Scientist: The target is RNA pyrophosphohydrolase, possibly just one domain of it, and the binder is a 73-residue minibinder.

Target sequence: MIDTDGYRPNVGIIICNKLGQVLWAKRYGQHSWQFPQGGIKSGETPEQAMYRELYEEVGLKADHVKILASTRYWLRYKLPKRLIRWDSPEPICIGQKQRWFLLQLIADDEQITFDACGHPEFDDWRWVTYWYPVRQVVQFKCEVYRKALKEFSTPTFALMKSNSEKKREKRYRRTPNYKKNT

Starting binder: DENEEIVEILMEYLPDMKEILKDFDDEEAEELIEEIEEIIEEIERSRDNPEKAIDLFLKGHDKFAKFLVKKEQ

Structure prediction before any mutation:
């Protein structure tokens, strides 16, 4: 599935709520956090891959979310040289190309689970403020995150503004602390 | 209550935007940091007015987003 330029096709998933926060997930057994993401299998459309990864990684089904936007084009990042596998029987992979999806969570937060497929990718999650991930993600993904979040900011904040005019039940119970550790 | 929560969340967004701008080391980024700092102060003086806080945030965010597009070129 690696293309002629050396990129593996992939999807990225940004899940937001009505307060403009985004779901940030901790990799299983690691200290690193990221957005859900996964490879596109042979014969899948990007949307099909997105729904499969959504279920496998965060336990959410199609009726738990609403698609607000997608990038409709590839965002590419290169792997650091130390992560390139030169001894694989596959073509050399130099990076990934990603289609991104913005989803609104429309089910209760309790629907998020990591054990849907027996091989969890994540072991914790939290709502974070919209731009927080750009500062926290591993450096070689930062530009892709910035571009996706920039494109999706208009629909996300339009949703936030629309809902701020009504009394709203709290959809999230924790807000990450963005102040420096002291 | 939800209005007060929204203002607090907006006040958390603004520092993240400032930290992103600090990576660019140019005059336009510095000017925008200063504008964001002024927005923070104005929102602090009017925390009981969430509609004003949202409008101020969105104006600052629009300039921030335009800056990022310019830097991608």
């Amino acid at each position: 599935m690696i293309d002629t330029d050396g990129y593996r096709p992939n999807v990225g998933i940004i899940i937001c709520n009505k307060l403009g926060q985004v779901l940030w997930a901790k990799r299983y057994g690691q200290h690193s956090w990221q957005f859900p993401q996964g490879g596109i299998k042979s014969g899948e459309t990007p949307e099909q891959a997105m729904y499969r990864e959504l279920y496998e990684e965060v336990g959410l089904k199609a009726d738990h979310v609403k698609i607000l936007a997608s990038t409709r084009y590839w965002l590419r990042y290169k792997l650091p040289k130390r992560l390139i596998r030169w001894d694989s029987p596959e073509p050399i992979c130099i990076g990934q190309k990603q289609r991104w999806f913005l989803l609104q969570l429309i089910a209760d937060d309790e629907q998020i689970t990591f054990d849907a497929c027996g091989h969890p990718e994540f072991d914790d999650w939290r709502w974070v403020t919209y731009w927080y991930p750009v500062r926290q993600v591993v450096q070689f993904k930062c530009e892709v995150y910035r571009k996706a979040l920039k494109e999706f900011s208009t629909p996300t904040f339009a949703l936030m503004k629309s809902n701020s005019e009504k009394k709203r039940e709290k959809r999230y119970r924790r807000t990450p602390n963005y102040k420096k550790n002291t | 209550d939800e209005n007060e929560e929204i203002v607090e969340i907006l006040m958390e967004y603004l520092p993240d935007m400032k930290e992103i701008l600090k990576d660019f080391d140019d005059e336009e980024a510095e000017e925008l940091i200063e504008e964001i700092e002024e927005i923070i102060e104005e929102i602090e003086r009017s925390r009981d007015n969430p509609e004003k806080a949202i409008d101020l945030f969105l104006k600052g965010h629009d300039k921030f987003a335009k800056f990022l597009v310019k830097k991608e070129q």

What is the site like?

Colleague: It is a mostly helical surface mixing aromatic and positively charged side chains. All structures and outcomes here are computed rather than measured. The starting design, our first incumbent, has no reliable predicted pose.

Scientist: Replacements are numbered on the binder. How does the first round, E12→K/E72→F, fare?

Colleague: It scores below the incumbent. Helix 1 has a charge reversed and helix 3 trades an acid for an aromatic ring, but neither design docks convincingly, so contacts offer no explanation.

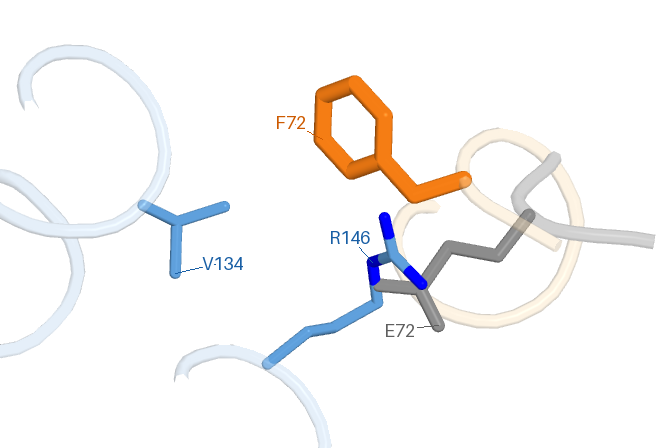
E72→F near target V134 and R146, with the old side chain gray, the new one orange and target residues blue. Throughout, dashed lines are the polar contacts of just the one model drawn; the text goes by what most predictions agree on, which may be fewer bonds.

Scientist: What about D16→E/F57→K?

Colleague: That scores below the starting design. The acid in helix 1 lengthens and a hydrophobic ring in helix 3 becomes a charged chain, with the binder's placement still uncertain.

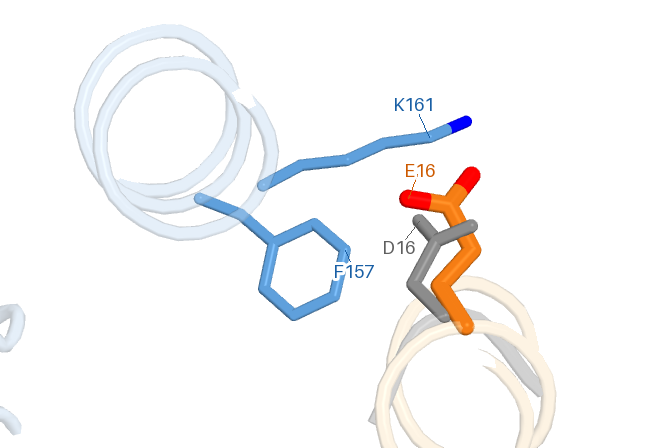
D16→E with target F157 and K161, the old binder overlaid on the new pose.

Scientist: And I9→Y/I20→D/H61→I?

Colleague: The trio scores below the incumbent. Helix 1 exchanges isoleucines for a bulky ring and an acid, while helix 3 loses a histidine. With no dependable pose, the cause stays open.

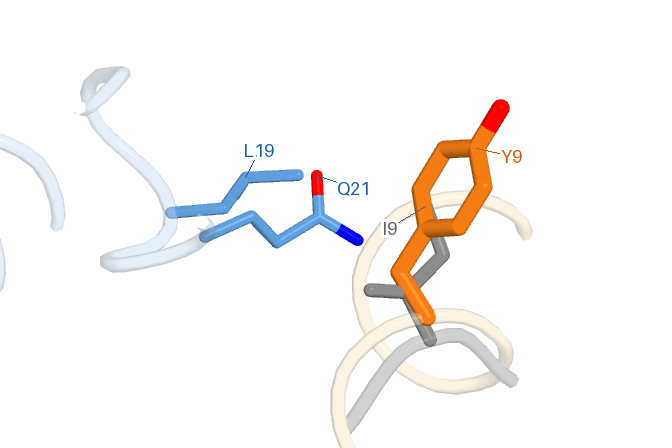
I9→Y with target L19 and Q21, the old binder overlaid on the new pose.

Scientist: Next is E12→L/D16→F.

Colleague: This pair scores below the start as well. Making these helix 1 acids hydrophobic yields no settled pose, and the original sequence stays.

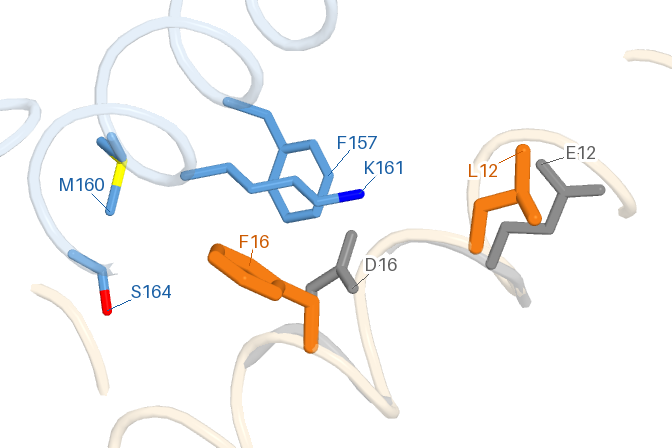
D16→F/E12→L with target F157, M160, K161 and S164, the old binder overlaid on the new pose.

Scientist: What comes of K18→M/E19→G?

Colleague: It scores above the start and becomes the incumbent. A credible pose appears, although these helix 1 residues hardly take part: M18 has no consistent target contact, and G19 only grazes target R135. The benefit may be indirect, perhaps through how the helix sits, and neither replacement can be credited alone.

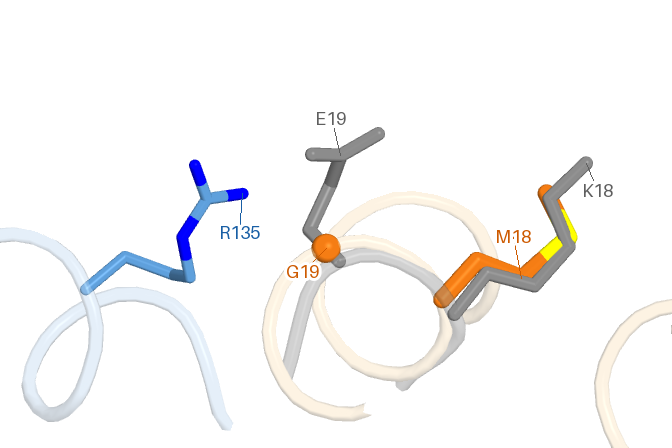
E19→G/K18→M beside target R135.

Scientist: Then E72→A by itself?

Colleague: Alanine scores below the new incumbent. E72, near the end of helix 3, forms a salt bridge with target R146 and rests against target K147. Alanine has neither the charge nor the reach, and the pose becomes unreliable. This suggests that an acid helps anchor the binder at that basic patch.

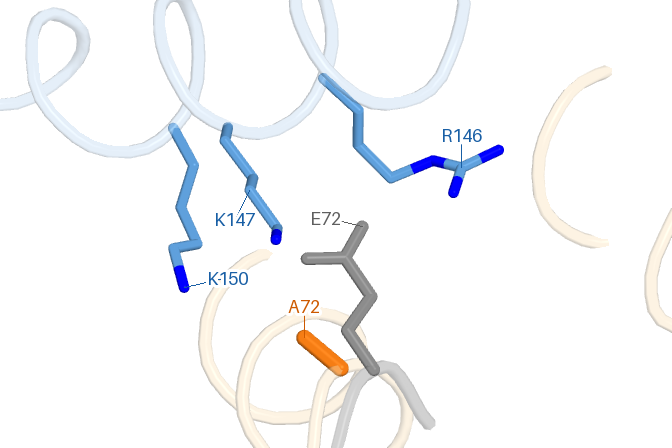
E72→A facing target R146, K147 and K150.

Scientist: How about E51→Q/L58→N/E72→S?

Colleague: It scores far below the incumbent. In helix 3, E51 pairs with target R168, L58 lies against target F157, and E72 pairs with target R146. Neutral polar replacements give up both charges and a hydrophobic contact, and the docking is no longer trustworthy. Any of these losses could contribute.

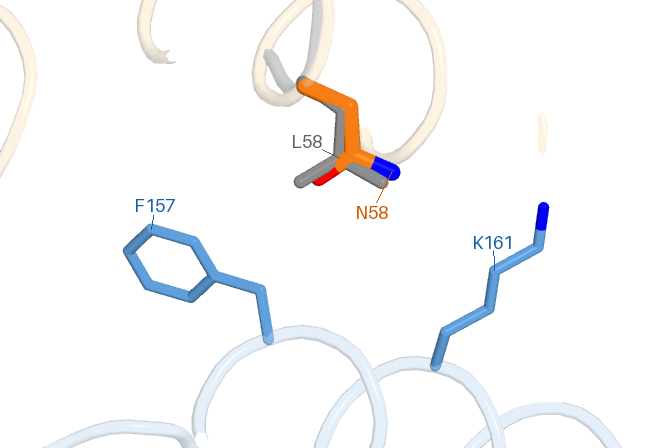
L58→N with target F157 and K161, the variant overlaid on the earlier pose.

Scientist: Where does E12→Q/E51→L/E72→D land?

Colleague: Far above the incumbent, so all three are carried forward. The shorter D72 keeps the salt bridge to target R146 and the contact with K147, and adds a bridge to K150. L51 gives up the charge pairing with target R168 but nestles against S164, E165 and R168, whose side chains offer some hydrocarbon surface. Q12 just brushes target T129, as E12 does. The helix 3 changes look the likelier contributors, though neither is isolated.

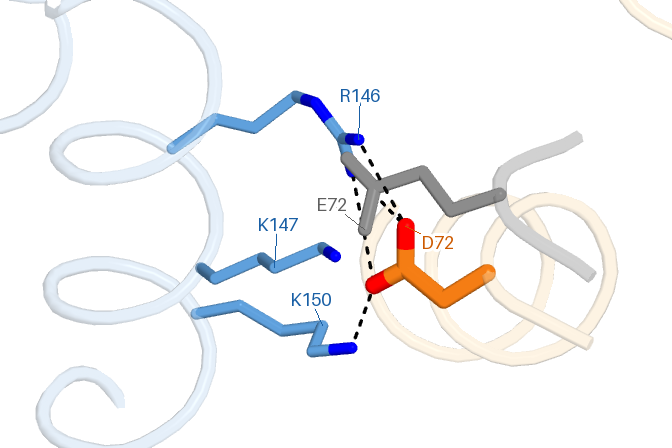
E72→D among target R146, K147 and K150.

Scientist: What does I9→L/D16→V do?

Colleague: The pair scores far below the incumbent. In helix 1, L9 meets target L19 and Q21 just as isoleucine does. D16 hydrogen-bonds to target T129 and touches W131 and Y132; valine cannot make that bond, and contacts W131 and R135 instead. Binder L68 also loses touch with target K150. Removing the polar group may matter, as may valine's modest preference for helices.

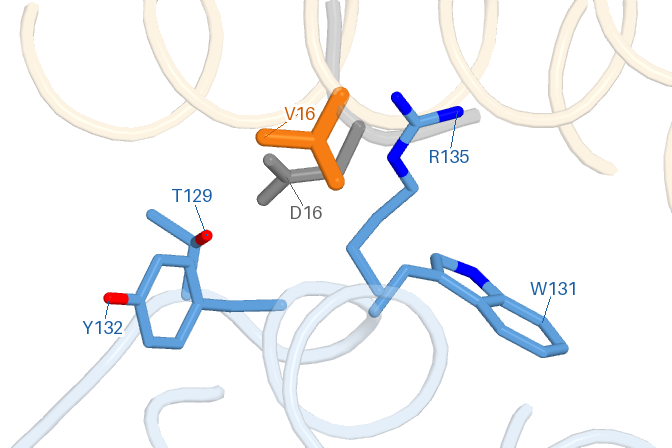
D16→V with target T129, W131, Y132 and R135.

Scientist: And Q12→L/N49→I/D72→N?

Colleague: This variant scores far below the incumbent, with no reliable pose. Binder Q12 is peripheral, and N49, in a loop, has no steady target contact. That makes position 72 the natural suspect: asparagine is about the size of aspartate but lacks the charge for salt bridges to target R146 and K150.

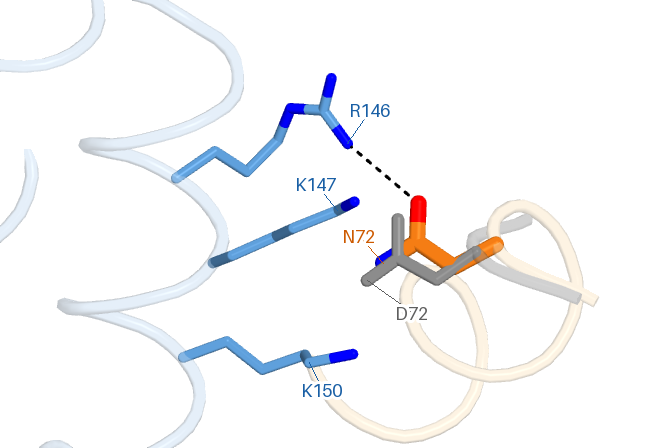
D72→N facing target R146, K147 and K150.

Scientist: The next round is M17→K/L51→F.

Colleague: It scores far below the incumbent. M17 in helix 1 leans on target W131, and lysine puts a charge in that hydrophobic position. Phenylalanine may be too bulky where L51 fits against target S164, E165 and R168. The pose turns uncertain, so both reasons remain guesses.

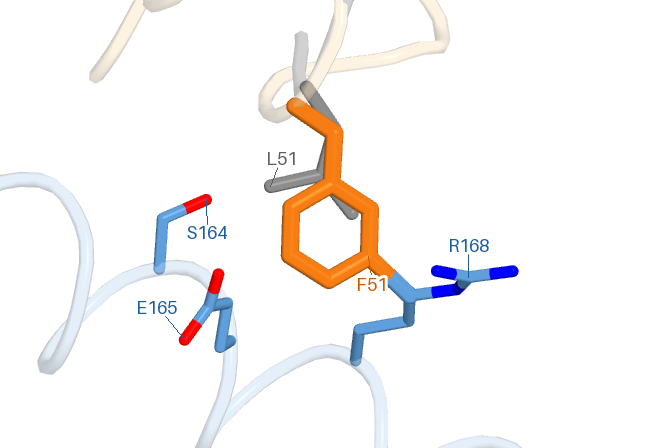
L51→F beside target S164, E165 and R168.

Scientist: What happens with E5→W/M17→W/L68→W?

Colleague: The tryptophans together score far below the incumbent. W5 loses the faint touch E5 has on target L19, and W17 only skims target W131, where methionine packs. In helix 3, W68 keeps leucine's contacts with target W131, R146 and K150, adding V134 and a backbone hydrogen bond to K150. Binder L51 and I54 gain contacts too. However, binder I20 leaves target W131 and V134, and binder D23 loses its salt bridge to target R135. The added bulk may push helix 1 away from that patch.

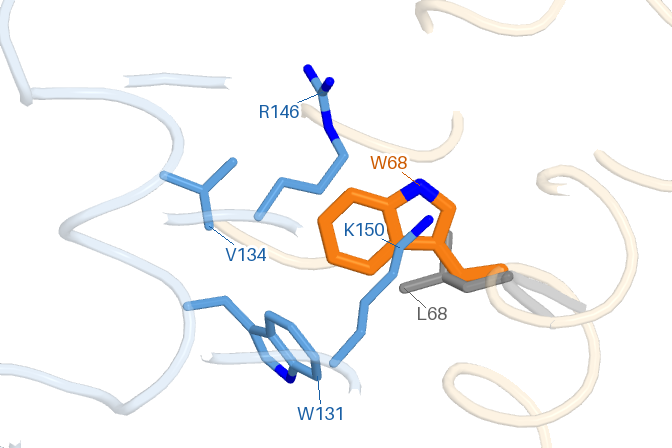
L68→W with target W131, V134, R146 and K150, the old binder overlaid on the new pose.

Scientist: How does E2→D/L58→I/D72→E compare?

Colleague: It scores far below the incumbent, conservative as each replacement is. E2, at the start of helix 1, forms a salt bridge with target K167, which aspartate may not reach. Isoleucine changes the branching where L58 meets target F157 and K161, and glutamate lengthens the acid facing target R146 and K150. No dependable pose survives, which suggests that geometry matters even when charge and hydrophobicity are preserved.

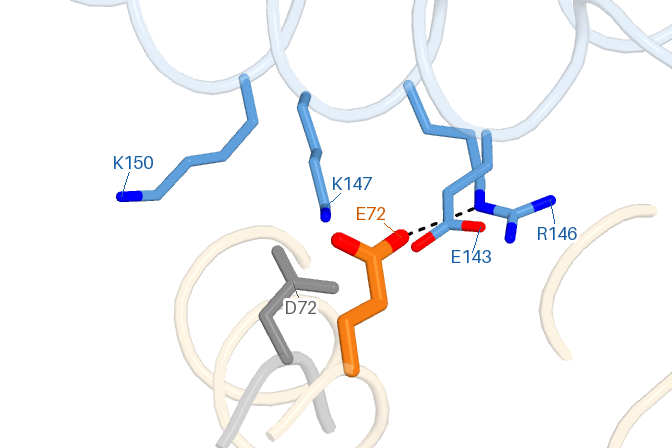
D72→E with target E143, R146, K147 and K150.

Scientist: What about F64→G alone?

Colleague: Glycine scores far below phenylalanine. F64 in helix 3 sits against target W131, while G64 makes no lasting contact. Binder D16 and I20 also come off W131, and D16 leaves target Y132. New contacts from binder I6 to target L19 and binder A65 to target K150 do not compensate. The ring probably supports the whole cluster around W131, and glycine may also loosen the helix.

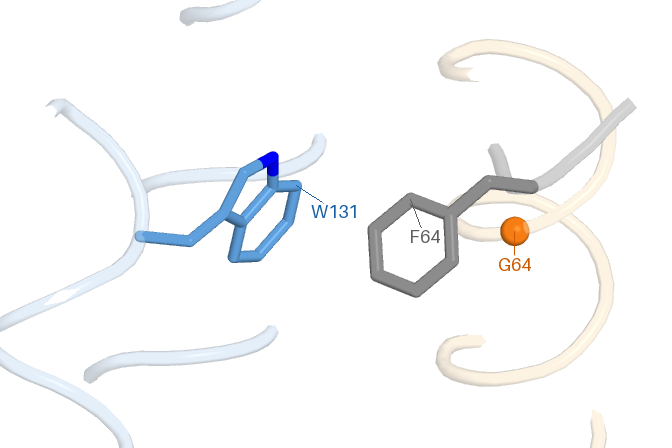
F64→G beside target W131.

Scientist: And Y13→V?

Colleague: Valine scores far above tyrosine and joins the incumbent. Y13 in helix 1 hydrogen-bonds to the target backbone at L19, G20 and Q21, and touches G20, T129 and F157. V13 gives up those bonds and packs against target T129 and W131. Binder E2 gains a contact with target L19 and a hydrogen bond to N163, and binder N3 bonds to the backbone of target S164. Meanwhile, binder D16 loses its links to target T129 and Y132, and binder I20 leaves target R135. The smaller side chain plausibly lets the helix seat better. It also shows that the D16 bond to target T129 is dispensable in this setting.

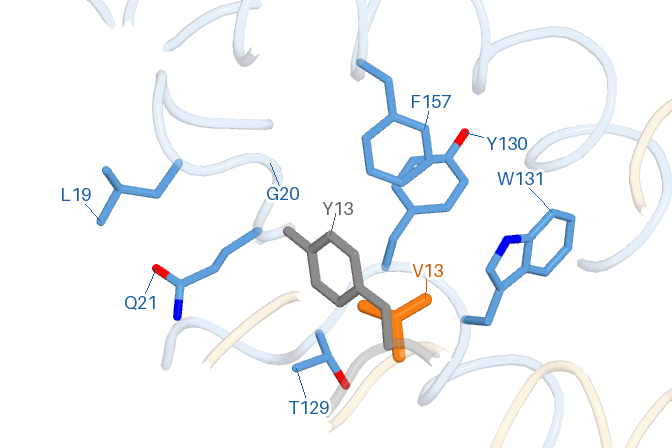
Y13→V with target L19, G20, Q21, T129, Y130, W131 and F157.

Scientist: Then G19→I/L58→K/D72→E?

Colleague: That combination scores below the incumbent. I19 packs against target R135, which glycine hardly reaches, but K58 loses leucine's hold on target F157 and K161. E72 touches target K147 and K150 without either of aspartate's salt bridges. Those helix 3 losses seem to outweigh the gains, which include hydrogen bonds from binder N3 to target S164 and binder D16 to target T129.

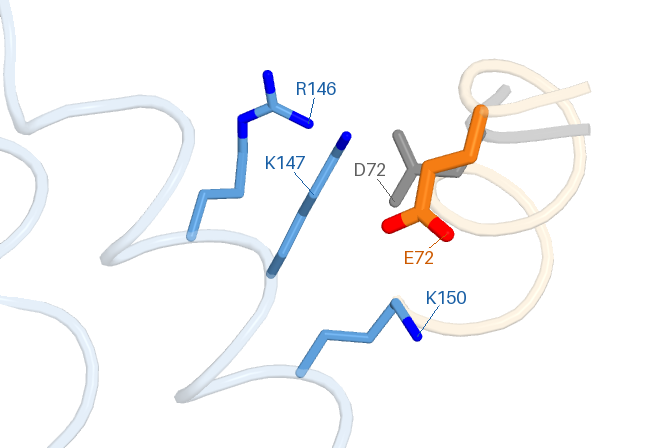
D72→E among target R146, K147 and K150.

Scientist: Which design is best overall?

Colleague: The one carrying E12→Q/Y13→V/K18→M/E19→G/E51→L/E72→D. It scores far above the start and has a confidently predicted interface.

Final binder: DENEEIVEILMQVLPDMMGILKDFDDEEAEELIEEIEEIIEEIERSRDNPLKAIDLFLKGHDKFAKFLVKKDQ

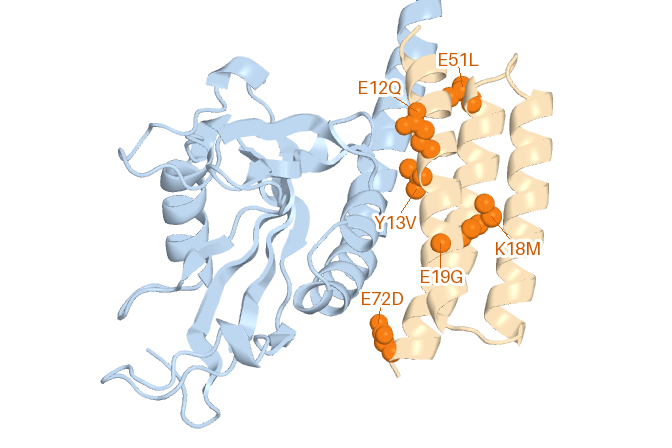
The final complex, target pale blue and binder pale orange, with side chains that differ from the start as orange spheres.

Scientist: So what does this target want from a binder?

Colleague: The predictions favor a closely fitted, largely hydrophobic face on helices 1 and 3, with acids around it. Target W131 is central, surrounded by binder V13, D16, M17, I20, H61, F64 and L68, with H61 also hydrogen-bonding to it. The clearest evidence, from single replacements, supports compact valine over tyrosine at 13 and a phenylalanine ring over glycine at 64.

Nearby, binder F57 and L58 cover target F157, while I6, L10 and I54 cover target M160. Binder I9 meets target L19 and Q21, and L51 lies against target S164 and R168. Leucine appears to suit 51 and 58, though that evidence comes from combined replacements.

Acids answer the target's positive charges: binder E2 pairs with K167, D55 with K161, and D72 with R146 and K150. At 72 the predictions favor an acid, probably the shorter aspartate. They disfavor neutralizing it, adding several tryptophans at once, and combinations that put polar or charged side chains at 17 or 58. Extra contacts at one position are no guarantee of better predicted binding, since the rest of the interface can shift in response.